The target is a metallothionein, a small, cysteine-rich, metal-binding protein. Its site is made largely of loops, with neighbouring strands and a short helix, and the binder is an antibody Fv.

Target sequence: MAATIQLNSVITCPNCGFQKEEEMPTNACQYFYECEACKTTLKPLAGDCCVFCSYGTVKCPPIQQGSSCCG

Starting design: VH: QVQLQQSGAEVKKPGESLKISCKGSGYDFTRSNIGWVRQMPGKGLEWMGIILPKVSLTRYSPSFQGQVTISADKSISTAYMQWSSLKASDTAMYYCARQNYYIDDDDDDDDEDDLFIWGQGTMVTVSS VL: DIQMTQSPSTLSASVGDRVTITCRASQSVNRFLAWYQQKPGKAPKLLIYQASNLASGVPSRFSGSESGTEFTLTISSLQPDDFATYYCQQYILYPKTFGQGTKLEIK

Every structure and binding effect here is computed, not measured in a laboratory. Numbering runs sequentially along each chain. Binder residues are marked VH or VL, and unmarked residues belong to the target. Each round edits the incumbent, the best design so far, and only edits that improve on it carry forward.

Q: Does VH L57V/R59Q with VL F32Y/Y94M undermine what the starting design does well?

A: Yes, predicted binding suffers badly. VH L57 and VH R59 originally touch C16, VL F32 lies against L45 and Y55, and VL Y94 covers C16 and G17 while hydrogen-bonding to the N15 backbone. Three edits thus disturb one loop, but the variant has no reliable pose, and none can be blamed individually.

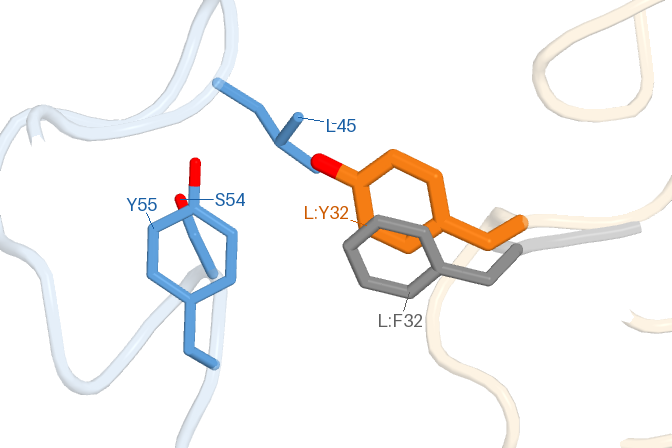
VL F32Y beside target L45, S54 and Y55, with the old side chain gray, the new one orange and target residues blue. In every panel, a dashed line is a polar contact in that particular model; the discussion ignores those that don't recur across predictions.

Q: Would VH Y102N with VL Y94W help or hurt the interaction?

A: Hurt, and severely, the prediction says. VH Y102 rests on P14, N15, T40 and L42 and hydrogen-bonds to the T41 and K43 backbones. Asparagine offers less nonpolar surface, and tryptophan may crowd the N15 loop, though no dependable structure emerges to check either idea.

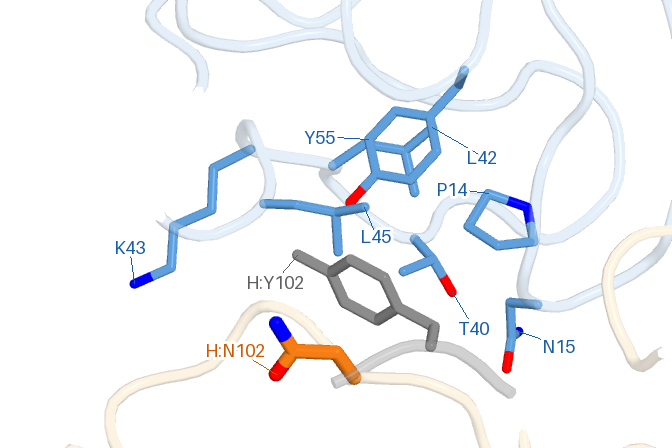
VH Y102N among target P14, N15, T40 and L42.

Q: Would VH Y102L tighten or loosen the grip on the target?

A: Neither, likely: computed binding is about the same, so the incumbent stays. Leucine loses the backbone hydrogen bonds but still meets P14, N15, T40 and L42. In this pose, nonpolar contact seems to matter more than those bonds.

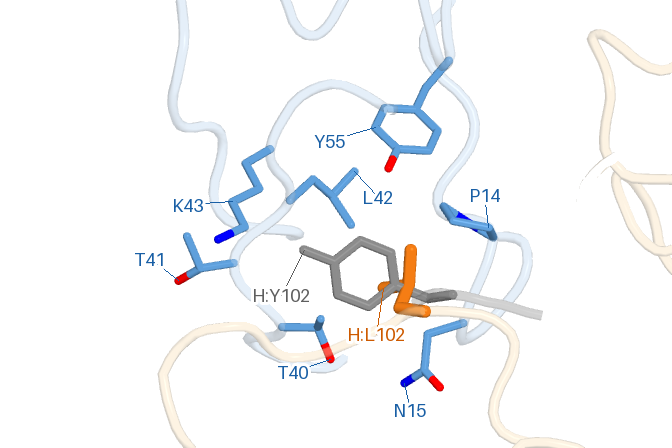
VH Y102L with target P14, N15 and T40 through K43.

Q: Does VH L57G/Y101E with VL Q50M/L93T undermine the incumbent?

A: Yes, by a wide predicted margin. VH L57 leans on C16 and VL L93 on T12, whereas VH Y101 only grazes P14, as VL Q50 does L45. Shrinking both leucines may cost packing, but the variant cannot be placed with confidence.

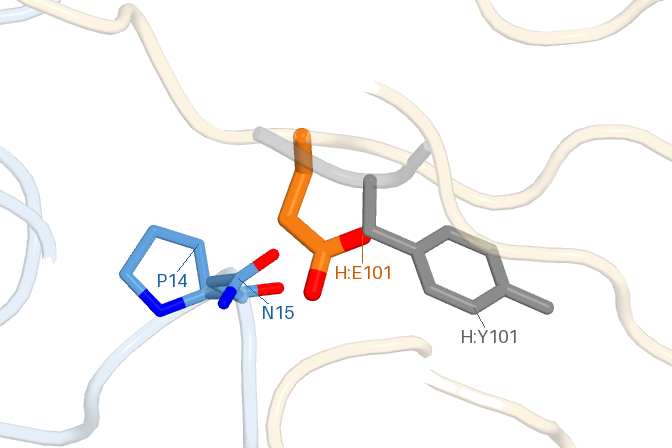
VH Y101E near target P14 and N15.

Q: Would VH L52Y with VL Q50L help or hurt?

A: Help, according to the prediction, and both edits enter the incumbent. VH Y52 keeps leucine's contacts with N15 and C16 and extends to G17, while VL L50 makes no lasting contact. The broader ring plausibly covers the loop better, although this round does not isolate it.

The pose also shifts. VH V55 moves from C38 to C16, and VL S28 and VL N30 gain hydrogen bonds to the T57 and G56 backbones, respectively. VH N33 loses its bond to N15, and VH R59 its bond to C16.

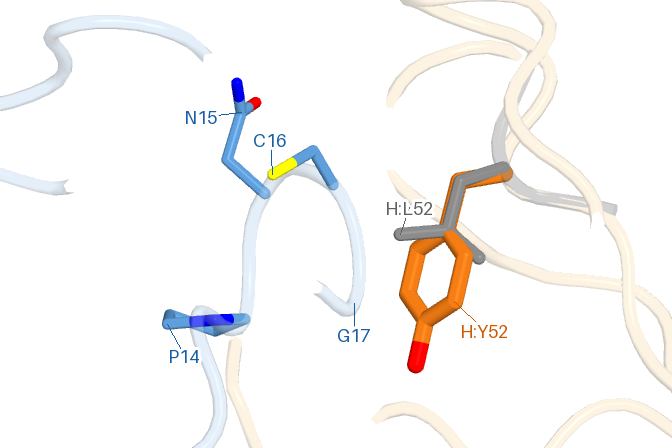
VH L52Y beside target P14 through G17.

Q: Would VL N30I/I92N tighten or loosen the grip?

A: Loosen it greatly, as modelled, leaving no trustworthy pose. VL N30 hydrogen-bonds with K59 and the backbones of C53, G56 and T57. VL I92 sits against T57, its backbone bonding to T12 and Q19. The edits probably misplace both chemistries, putting hydrocarbon among polar partners and an amide at a packing position.

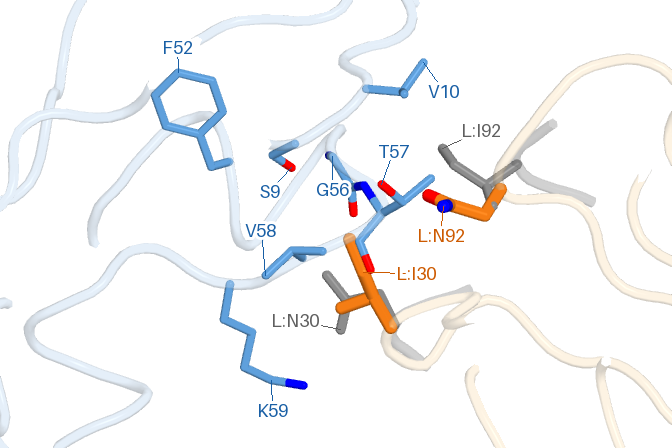
VL N30I/I92N with target V10, G56, T57 and K59.

Q: Does VL F32Q undermine what the incumbent does well?

A: Yes, expected binding weakens. Glutamine trades the ring's packing on S54 for a hydrogen bond to that residue's backbone. VH Y102 picks up L45, but VL S28 and VL N30 lose bonds to T57, and VL I92 loses its bond to T12. The ring may help seat its neighbours.

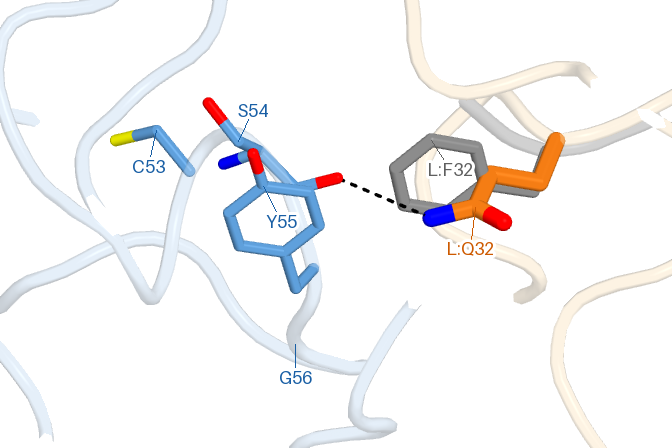
VL F32Q beside target C53 through G56.

Q: Would VH Y52V help or hurt?

A: Hurt, with a steep predicted loss and no convincing pose. Short, branched valine probably cannot span N15, C16 and G17 as tyrosine does.

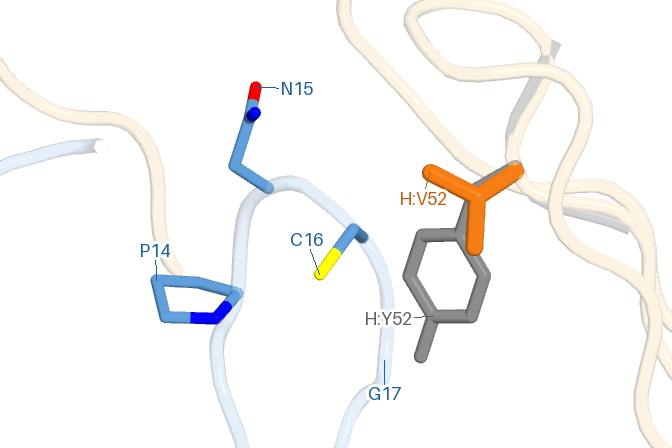
VH Y52V near target P14 through G17.

Q: Would VL R31Y tighten or loosen the grip?

A: Loosen it sharply, the computation suggests. VL R31 forms a salt bridge with D48, which neutral tyrosine cannot reproduce. The variant finds no settled placement, so that charge pair may be an anchor.

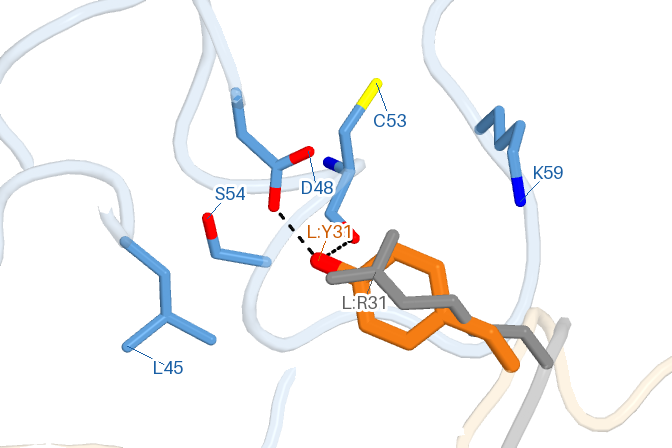
VL R31Y with target D48, C53 and S54.

Q: Does VH Y52A/Y101H with VL S28T/R31Q undermine the incumbent?

A: Yes, modelled binding is far poorer, and the pose is uncertain. The edits remove the ring over N15 through G17 and the charge facing D48. They also alter VH Y101, which touches L45, and VL S28, which bonds to the T57 backbone. Earlier single edits suggest that either of the first two losses could suffice.

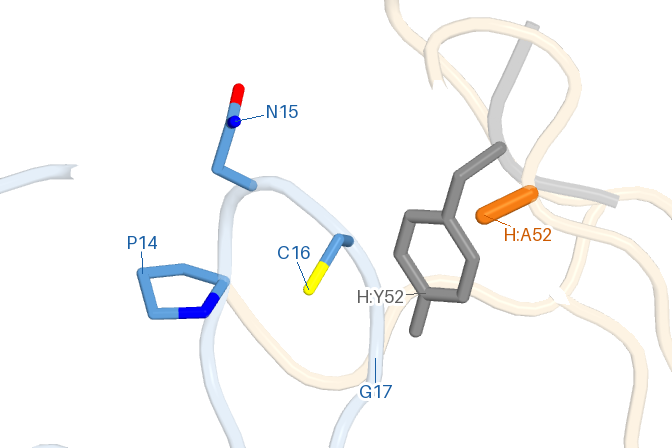
VH Y52A beside target P14 through G17.

Q: Would VL Y94L help or hurt?

A: Help, with a large predicted gain, making a new incumbent. Tyrosine lies against G17 and Q19 and bonds to the G17 backbone. Leucine instead bonds to Q19 through its own backbone, while VL I92 gives up its bond there. Elsewhere, VH N33 bonds to the P14 backbone, VH R59 regains the C16 backbone, and VH Y102 meets L45. The smaller side chain may let VH settle closer.

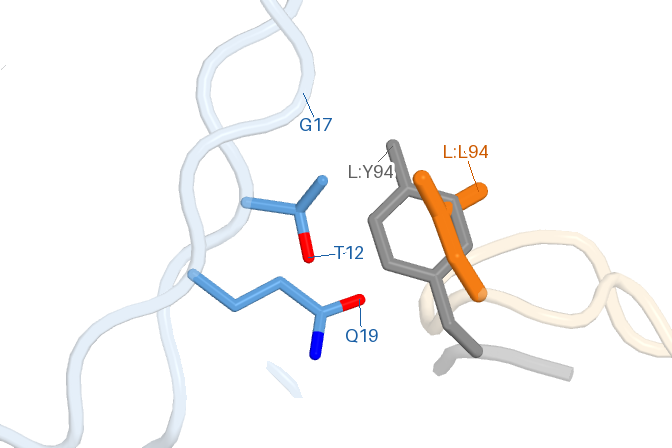
VL Y94L with target T12, G17 and Q19.

Q: Would VH Y102F with VL S28N tighten or loosen the grip?

A: Neither, by prediction, so the incumbent stands. VH F102 contacts P14 and Y55 in place of L45. VL N28 exchanges serine's T57 backbone bond for a bond to Q6 and contact with V58. These may be even trades, or their effects may cancel.

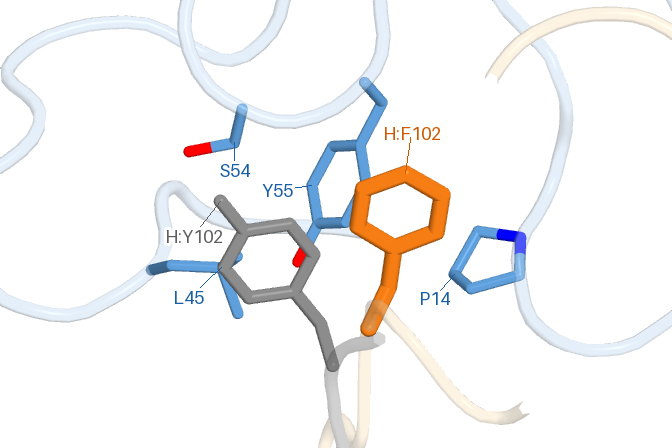
VH Y102F among target P14, L45, S54 and Y55.

Q: Does VL N30F/R31I/F32Y/L94H undermine what the incumbent does well?

A: Yes, computed binding falls a long way, with no credible pose. The amide serving the C53 to K59 stretch and the charge paired with D48 both disappear, a likely cause. The simultaneous edits facing S54 and Q19 cannot be judged separately.

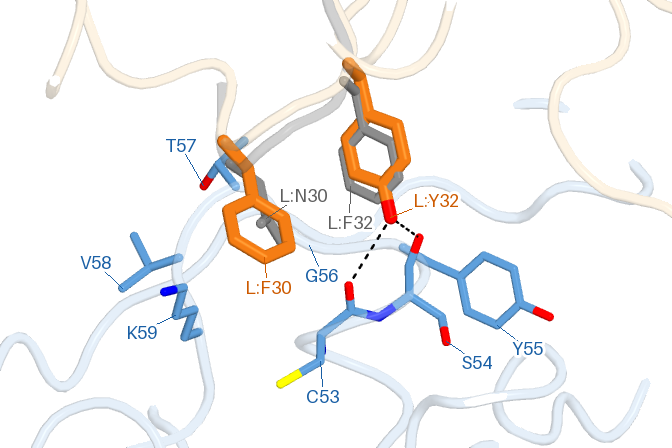
VL N30F/F32Y beside target C53 through K59.

Q: Would VH R31K/Y102F with VL L50Q/K96Y help or hurt?

A: Help, as modelled, and all four carry forward, restoring the original VL Q50. VH F102 again swaps L45 for P14 and Y55, and VL R31 gains a bond to the C53 backbone. The other edited positions have no persistent target contact before or after. Since VH Y102F also appears in a neutral round, the contacts do not settle which edit helps.

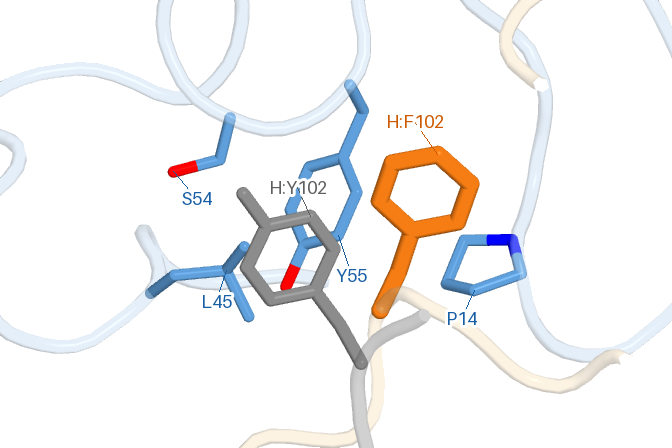
VH Y102F near target P14, L45, S54 and Y55.

Q: Would VL R31Y/L94R tighten or loosen the grip?

A: Loosen it, the prediction says. VL Y31 touches and hydrogen-bonds to D48, but the salt bridge and C53 bond are gone. VL R94 bonds to the G17 backbone and rests on Q19, much as tyrosine does in that position. VH F102 gains T12 and VL I92 regains Q19, while VL L93 leaves T57. The new contacts apparently cannot repay the losses.

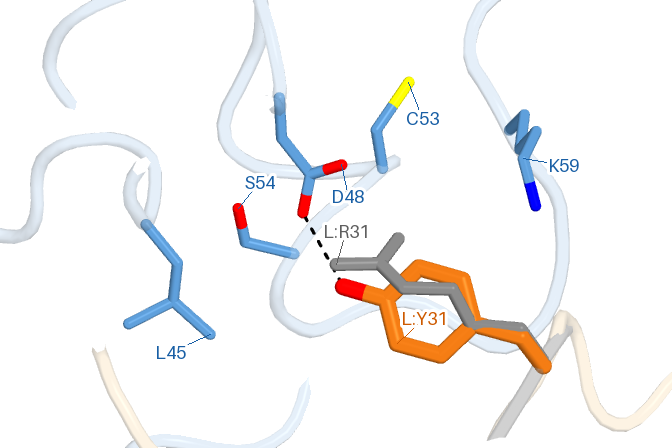
VL R31Y beside target L45, D48 and C53.

The best design overall carries VH R31K/L52Y/Y102F and VL Y94L/K96Y, and is predicted to bind far better than the start, with a confidently modelled interface.

Final design: VH: QVQLQQSGAEVKKPGESLKISCKGSGYDFTKSNIGWVRQMPGKGLEWMGIIYPKVSLTRYSPSFQGQVTISADKSISTAYMQWSSLKASDTAMYYCARQNYFIDDDDDDDDEDDLFIWGQGTMVTVSS VL: DIQMTQSPSTLSASVGDRVTITCRASQSVNRFLAWYQQKPGKAPKLLIYQASNLASGVPSRFSGSESGTEFTLTISSLQPDDFATYYCQQYILLPYTFGQGTKLEIK

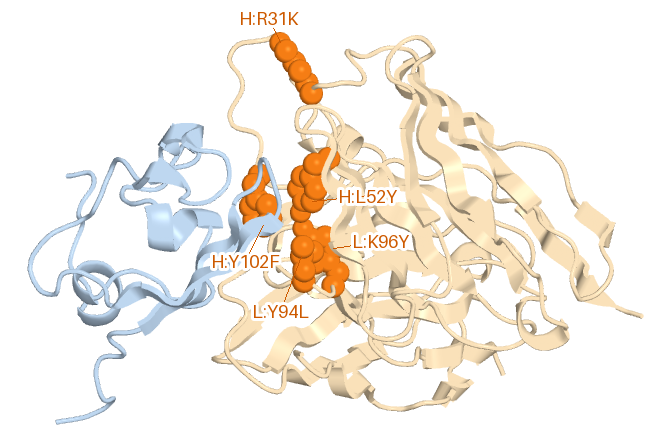
The final complex, with the target pale blue, the binder pale orange and side chains that differ from the start as orange spheres.

So what does this target want? On VH, the predictions favor a broad ring at 52 across N15 through G17, supported by VH V55 and VH R59 at C16. They also favor a sizeable hydrophobic residue at VH 102 near P14.

On VL, they favor an amide at 30 for the target backbone around G56, a positive charge at 31 for D48, and an aromatic ring at 32 against S54. Aliphatic residues suit VL 92 through 94, packing around V10, G17 and T57 while their backbone bonds to T12 and Q19.

They argue against shrinking VH 52, neutralizing VL 31, replacing the VL 32 ring with an amide, or putting a bulky side chain at VL 94.